# Mutating a minibinder against a Pantoea LexA family protein

The target, a LexA family protein from Pantoea: MNTNLTRKQSALIDFIRSFTAEHGVSPSYIDMGKHFGVHASSAHQMVEVMIRKGHVKRVKGASRGLALTDYADVEIPDINDSEYWYDGVFKPQLYQRDVVDAIKSAGMKVKEFA

The starting design, an 82-residue minibinder: MSVEEKLRELRERMDKKIKEAEGFEGREYIEKLADILLEYIREFGQIAENIKSKEDVELARKDGSEFLEEIQRRLYRPGKNN

Structure prediction before any mutation:
């Protein structure tokens, strides 16, 4: 099931990815409109929704500046969770380990720390 | 330095690093944020392991929550794509 995107929104993400891979630049709203058979303004509205949801970002100053976010979300553990504190003493190694795990679960590499 | 002063100094350094990271895009931006996050946790831990008063624990818990929420918001948003 699409947790954050409609089928059309998912297809637009796929188009942005494939167009960018093929051409080295992101598609314009006109390119999207031609591909999907809609007005460029409709494509623009859909992209604005996806930007608000965090699936697309716009690079300011670039004429073709749409970029996809292609990492899963990192869910940072609550630093104030009771498991990280004992009688007012913070447990830094336990918290750091859980944060490293969250970063790895998002598909990112983590440099080991001493 | 007091715990409050140490946390303030740490936050100022991290805020500067976040501002510098804004000059990067996509994957590089997200990787910079992850590096900043891990650096903050390491230094926060060094400060927090020496806390002796309830007031300082409350300050540390508040500062940690605020910074990590700010990083969390950035990690959910643009900057993951190259």
């Amino acid at each position: 099931m699409n947790t954050n995107l409609t089928r059309k929104q998912s297809a637009l993400i796929d188009f942005i990815r494939s167009f960018t891979a093929e051409h080295g630049v992101s598609p314009s709203y006109i390119d999207m409109g031609k591909h999907f058979g809609v007005h460029a303004s409709s494509a623009h509205q859909m992209v604005e929704v996806m930007i608000r949801k965090g699936h697309v970002k716009r690079v300011k100053g670039a004429s073709r500046g749409l970029a996809l976010t292609d990492y899963a979300d990192v869910e940072i553990p609550d630093i104030n969770d009771s498991e990280y504190w004992y009688d007012g003493v913070f447990k830094p190694q336990l918290y750091q380990r859980d944060v490293v795990d969250a970063i790895k679960s998002a598909g990112m590499k983590v440099k080991e720390f001493a | 330095m007091s715990v409050e002063e140490k946390l303030r100094e740490l936050r100022e350094r991290m805020d500067k690093k976040i501002k510098e990271a804004e000059g990067f895009e996509g994957r590089e931006y997200i990787e910079k944020l992850a590096d900043i996050l891990l650096e903050y946790i390491r230094e926060f831990g060094q400060i927090a392991e020496n806390i002796k008063s309830k007031e300082d624990v409350e300050l540390a818990r508040k500062d940690g929550s605020e910074f990590l929420e700010e990083i969390q918001r950035r990690l959910y948003r643009p900057g993951k794509n190259n």

The binder's second and third helices lay across a largely hydrophobic site. Helix 2 met the target's helical residues Tyr95, Gln96, Val99 and Ile103, along with loop residues including Phe90 and Met108. Helix 3 ran mainly along target loops, past Val74, Ile76, Ile79, Asn80 and Trp85.

All structures and binding outcomes here were computed, and none was measured. Each variant was made from, and compared with, the best design at that point, called the parent sequence.

1. Ile30Met and Glu31Met changed neighbours on binder helix 2, where Ile30 rested on target Met108 and Glu31 only grazed it. Of the two, parent sequence and variant, neither was predicted to be the better binder, so the parent stayed. Both methionines lay against target Met108, with Met30 also reaching target Tyr71 and Met31 target Lys109. The cost of ordering such flexible chains may have offset the added contact.

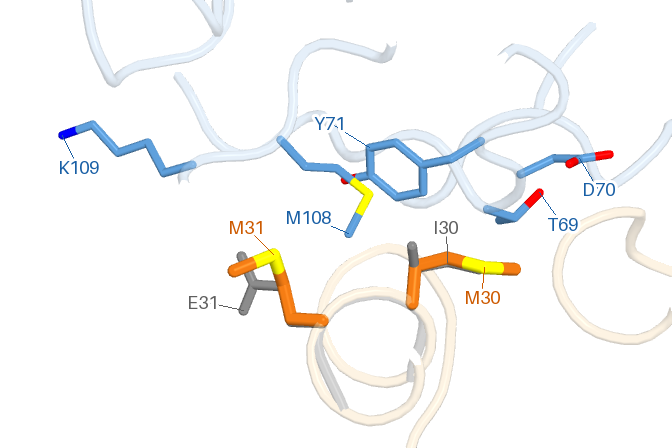
Ile30Met and Glu31Met near target Tyr71, Met108 and Lys109, with old side chains gray, new ones orange and target residues blue. The close-ups each come from a single predicted structure, whose polar contacts are dashed; the text counts only contacts that most of the models share.

2. Ala34Val, Gly64Ala and Ser65Ala altered small binder residues: Ala34 skimmed target Ile103 and Met108, while the other two skimmed target Ile79. The variant was predicted to gain affinity and became the parent sequence. In a shifted pose, binder Val34 settled against Ile103 and Met108, Ala64 met Ile79, and Arg61 gained a hydrogen bond to target Asn80. Ala65 remained peripheral. Filling small hydrophobic gaps probably helped, as may alanine's preference for helices, though no mutation was tested alone.

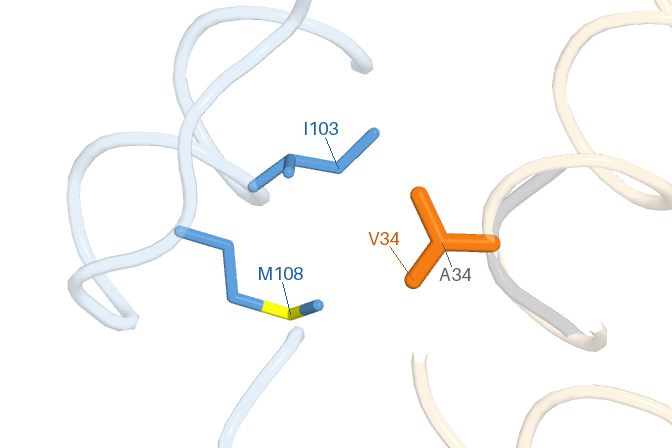
Ala34Val beside target Ile103 and Met108.

3. Leu38Thr and Arg42Thr replaced a helix 2 leucine that leaned on target Ile103 and an arginine that formed a salt bridge with target Glu112. All told, the variant was modelled as binding about as well as the parent sequence, which was kept. Binder Thr38 met target Phe113 instead, the salt bridge disappeared, and binder Ile41 left target Gln96. The lost contacts apparently contributed little or were compensated.

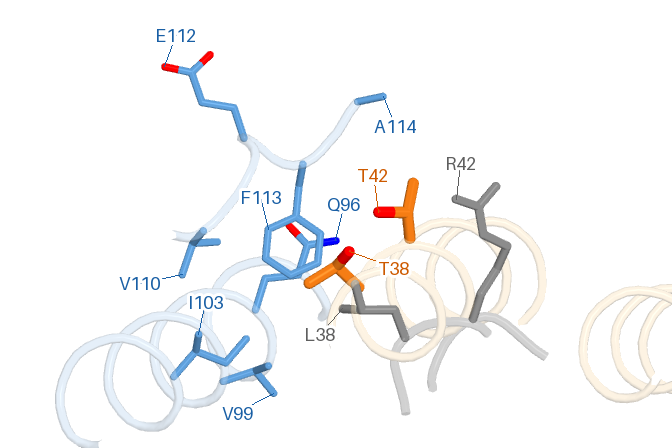
Leu38Thr and Arg42Thr with target Gln96, Ile103, Glu112 and Phe113.

4. Arg61Lys and Tyr76Asn fell on binder helix 3. Arg61 hydrogen-bonded to target Asn80 and lay against Trp85, while Tyr76 brushed the target loop around Val74. Neither the parent sequence nor the variant emerged as the better predicted binder, and the mutations were dropped. Lys61 still touched Asn80 and Trp85 but made no hydrogen bonds to them, suggesting that those bonds were worth little, as is common where water competes.

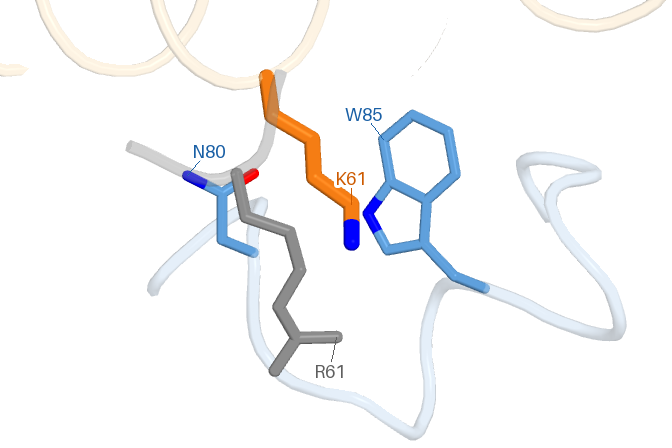
Arg61Lys next to target Asn80 and Trp85.

5. Tyr76Leu and Arg77Thr replaced the same loosely engaged binder tyrosine and a neighbour with no lasting target contact. The variant was expected to keep roughly the affinity of the parent sequence and was not adopted. Leu76 only grazed target Tyr71, Ala72 and Asp73, and Thr77 stayed clear, so there was probably little to gain or lose.

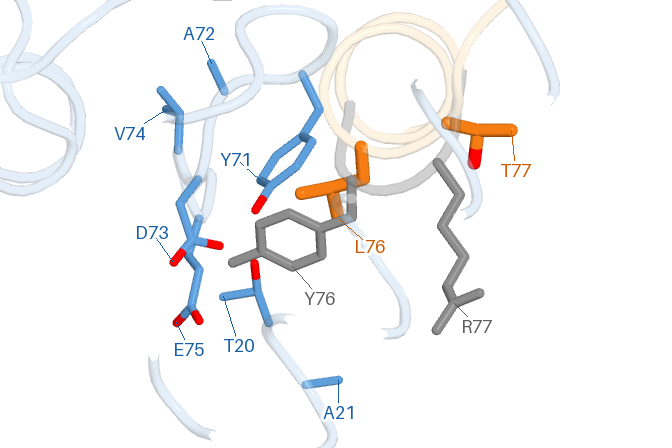
Tyr76Leu and Arg77Thr by the target stretch from Tyr71 to Glu75.

6. Ala48Tyr and Ala64Gln enlarged binder alanines that sat against target Phe90 and Ile79, respectively. Overall, the variant was predicted to bind far more weakly, and the parent sequence stood. It could not be placed reliably on the target, so no new contacts could be read. One or both side chains may have been too large for a space that suited a methyl group.

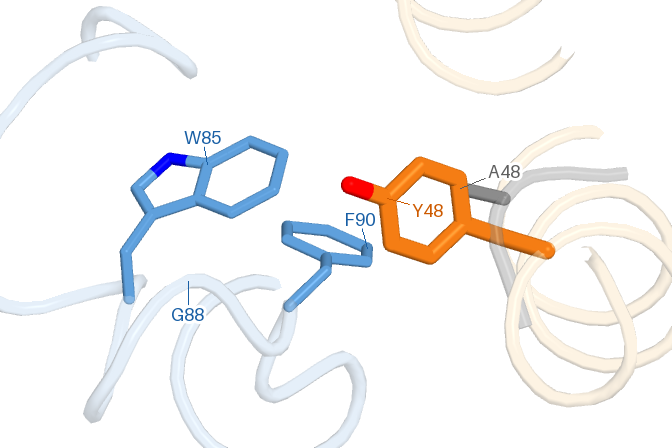
Ala48Tyr with target Trp85, Gly88 and Phe90.

7. Val57Leu and Pro78Ala lay toward opposite ends of binder helix 3, where Val57 touched target Trp85 and Pro78 touched target Tyr71. Of the two designs, the better predicted binder was the variant, which became the parent sequence. Leu57 reached target Gly88 as well as Trp85, while Ala78 made no stable contact. The pose moved, costing binder Arg61 and Leu75 their hydrogen bonds to the target backbone. Leucine's longer reach or the removal of a helix-distorting proline could explain the gain.

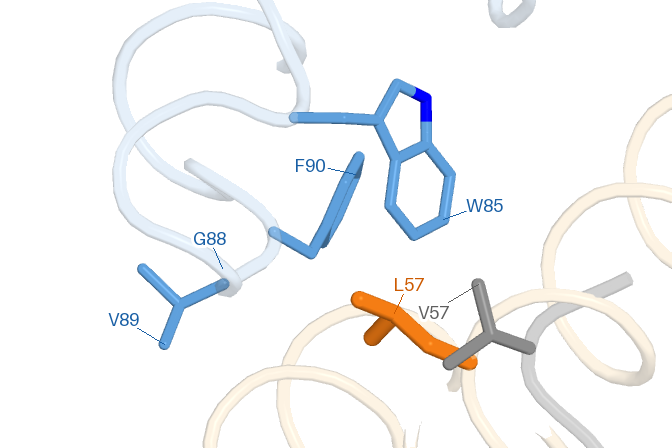
Val57Leu beside target Trp85, Gly88 and Phe90.

8. Arg27Glu and Tyr76Asn changed a helix 2 arginine that skimmed target Leu68, Asp70 and Tyr71, and a helix 3 tyrosine now out of regular contact. The variant was computed to gain affinity, and both mutations were carried forward. Glu27 hydrogen-bonded to target Tyr71, while Asn76 met target Asp73 and bonded to the backbone of Val74. As the pose shifted, binder Arg61 regained its backbone bonding with target Asn80, though binder Val34 and Leu38 lost some packing. Tyr76Asn had brought no gain in variant 4, hinting that Glu27 mattered, but the parent and partner mutation differed there.

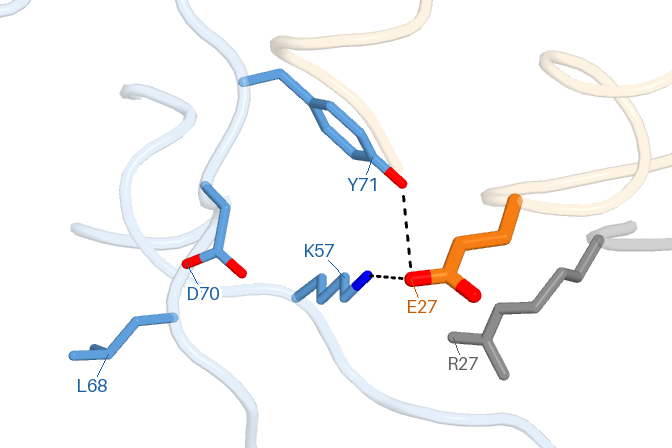
Arg27Glu among target Lys57, Leu68, Asp70 and Tyr71.

9. Ser53Thr, Arg61Gly and Gly79Ala altered a binder loop serine away from the interface, the arginine on target Asn80 and Trp85, and a helix 3 glycine near target Thr69 and Tyr71. All told, predicted binding was about the same, and the parent sequence remained. Gly61 kept a backbone hydrogen bond to Asn80, Thr53 stayed free, and binder Ala79 and Asn82 met Tyr71. Either the arginine side chain was dispensable or the new contacts made up for it.

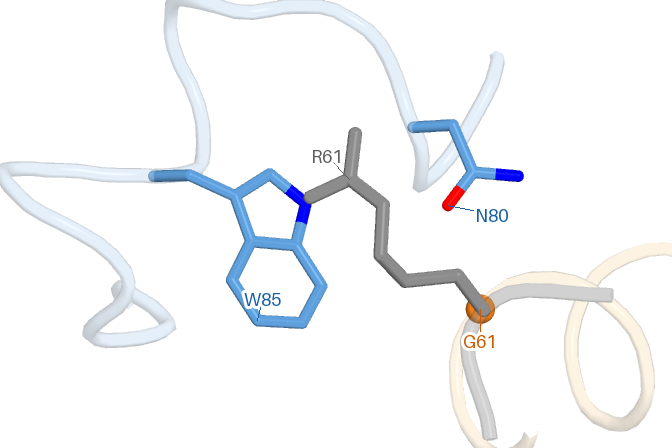
Arg61Gly with target Asn80 and Trp85.

10. Gln72Val and Lys80Arg were on binder helix 3, where Gln72 lay against target Ile76 and hydrogen-bonded to its backbone, and Lys80 brushed target Asp73. Between parent sequence and variant, the prediction favored neither, so the parent was retained. Val72 kept the packing without the hydrogen bond, and Arg80 formed a salt bridge with Asp73. Elsewhere the binder gained contact with target Val74 and Val100, but its Leu37 left Ile76. Gains and losses may have cancelled.

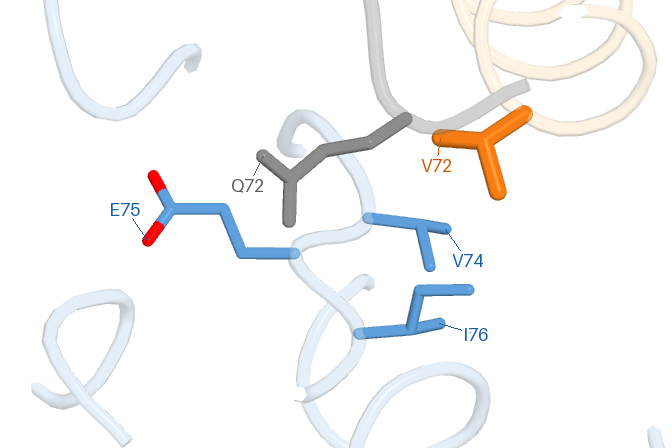
Gln72Val alongside target Val74, Glu75 and Ile76.

11. Arg61Tyr, Ala65Asn and Leu75Phe replaced the binder arginine on target Asn80 and Trp85, an alanine grazing target Ile79 and Asn80, and a leucine on target Met108. The variant was predicted to lose a great deal of affinity and was discarded. Tyr61 kept the packing but no hydrogen bonds, Asn65 made only glancing contact, and Phe75 added target Val74. Lysine had shed hydrogen bonds at position 61 harmlessly, so added bulk seemed a likelier cause, though the contacts did not show where.

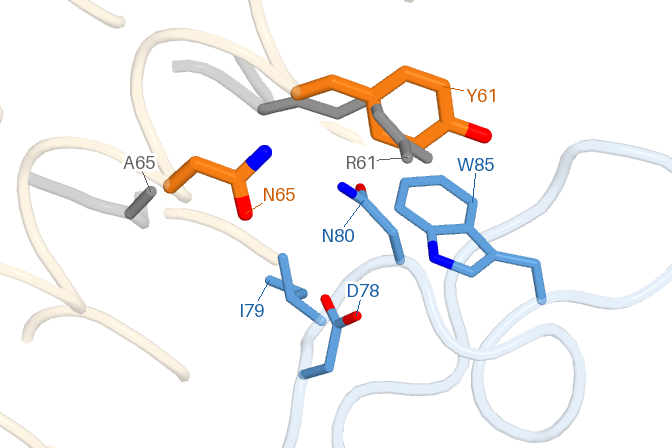
Arg61Tyr and Ala65Asn near target Asp78, Ile79, Asn80 and Trp85.

12. Phe24Tyr and Arg61Gly changed a binder loop residue that stood clear of the target and the arginine bonded to target Asn80. On balance, the variant bound no differently in the model, leaving the parent sequence in place. Tyr24 stayed clear, Gly61 held its backbone bond to Asn80, and binder Gly79 gained a backbone bond with target Tyr71. The arginine side chain again appeared unnecessary.

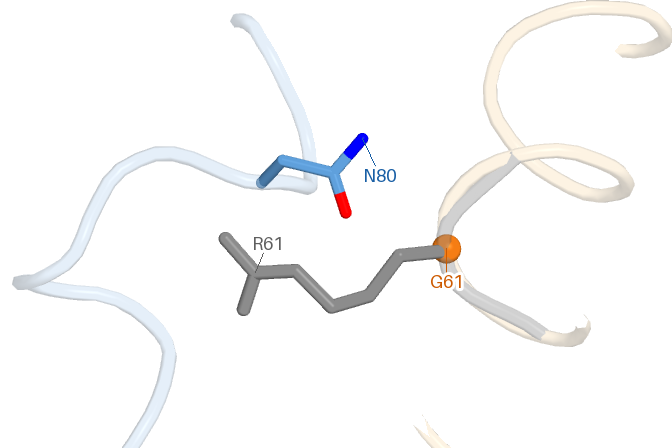
Arg61Gly beside target Asn80.

13. Ile41Met, Ala65Lys and Gly79Ile changed the binder isoleucine seated on target Tyr95, Gln96 and Val99, and small residues near target Asn80 and Tyr71, respectively. Of the two designs, the better predicted binder was the parent sequence, which was kept. Met41 touched the same residues, Lys65 formed a salt bridge with target Asp78, and the binder's new Ile79 met target Tyr71 and Met108. These contacts did not explain the loss, although flexible methionine might have fitted less snugly than isoleucine.

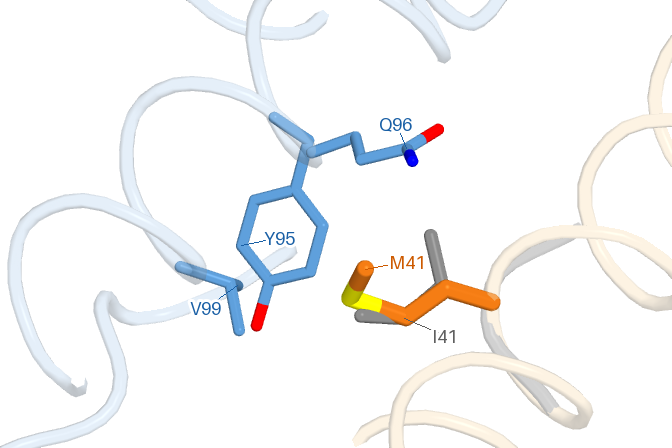
Ile41Met against target Tyr95, Gln96 and Val99.

14. Glu9Leu and Arg61Gly altered a helix 1 glutamate outside the interface and, again, the binder arginine on target Asn80 and Trp85. The variant was expected to hold about the same affinity and did not replace the parent sequence. Leu9 found no partner on the target, Gly61 retained its backbone bond to Asn80, and binder Leu57 reached target Gly88. This strengthened the inference that position 61 needed no side chain.

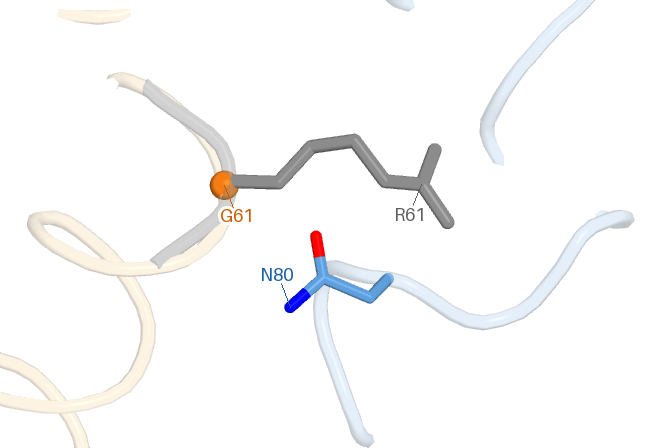
Arg61Gly and target Asn80.

15. Ile41Leu and Gln72Tyr replaced the binder isoleucine on target Tyr95, Gln96 and Val99 and the glutamine bonded to the backbone of target Ile76. All told, the variant was modelled as binding much more weakly and was set aside. Leu41 lost Gln96, while Tyr72 lay on target Val74 and Ile76 without the hydrogen bond. The pose shifted, and binder Leu37 left Ile76. Since variant 10 had tolerated losing that bond and that Leu37 contact, altered branching at 41 or the large ring at 72 was the more plausible cause.

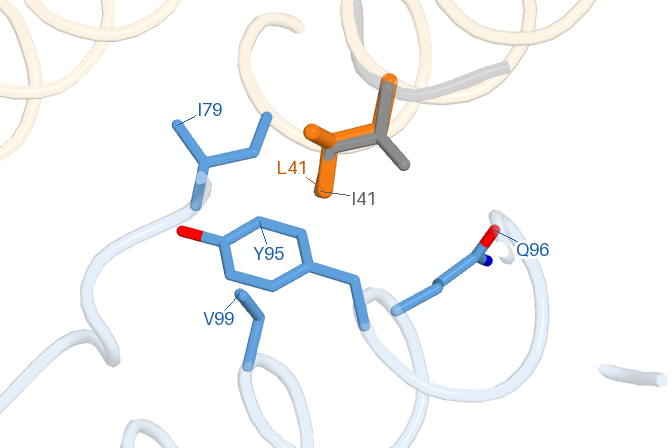
Ile41Leu with target Ile79, Tyr95, Gln96 and Val99.

16. Ile30Trp and Gly45Glu were on binder helix 2, where Ile30 rested on target Tyr71 and Met108, and Gly45 just reached target Phe90 and Pro92. Of the two designs, the parent sequence was by far the better predicted binder, and it stayed. Trp30 kept the same partners, and Glu45 pressed against Phe90 and Pro92. A charge on this nonpolar patch was probably costly, though tryptophan may also have been too bulky where methionine had been tolerated.

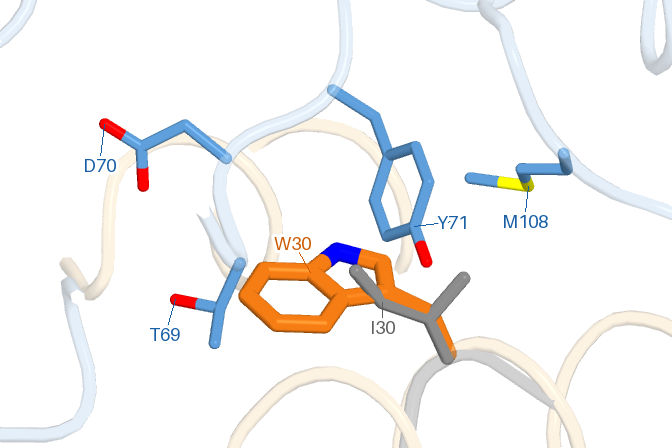
Ile30Trp near target Thr69, Asp70, Tyr71 and Met108.

The best design overall was variant 8, which carried Arg27Glu, Ala34Val, Val57Leu, Gly64Ala, Ser65Ala, Tyr76Asn and Pro78Ala. It was predicted to bind far better than the starting design, with a confidently modelled interface.

Its sequence: MSVEEKLRELRERMDKKIKEAEGFEGEEYIEKLVDILLEYIREFGQIAENIKSKEDLELARKDAAEFLEEIQRRLNRAGKNN

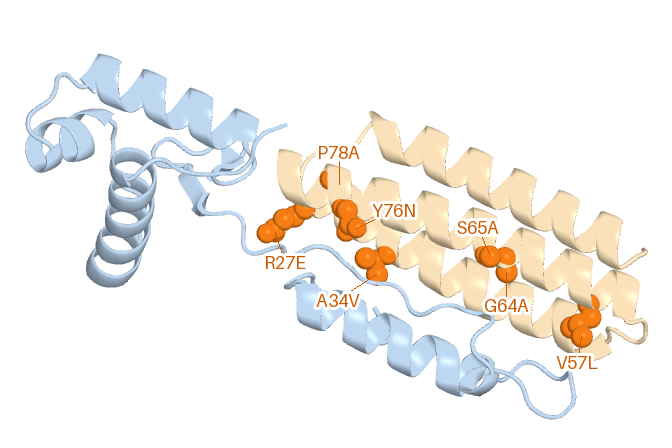
The final complex, with the target pale blue, the binder pale orange and side chains that differ from the start as orange spheres.

For this target, the predictions favored a closely fitted hydrophobic face. Binder Val34, Leu37 and Ile41 covered the target helix from Tyr95 to Ile103. Binder Phe44, Ala48, Leu57, Ala64 and Leu68 covered target Ile79, Trp85 and Phe90, while binder Ile30 and Leu75 met target Met108. Gains accompanied modest enlargements, to valine at 34, leucine at 57 and alanine at 64. At the rim, the favored design used polar Glu27, Gln72 and Asn76 to hydrogen-bond with target Tyr71 and the nearby loop backbone.

New salt bridges brought no evident benefit, and the binder's Arg61 side chain appeared dispensable despite its contacts. The predictions disfavored variants with large residues at binder positions 48 and 64, glutamate at 45, replacements for Ile41, or aromatic rings at 30, 61, 72 or 75. Because those mutations came in combinations, each is a candidate to avoid rather than an isolated cause.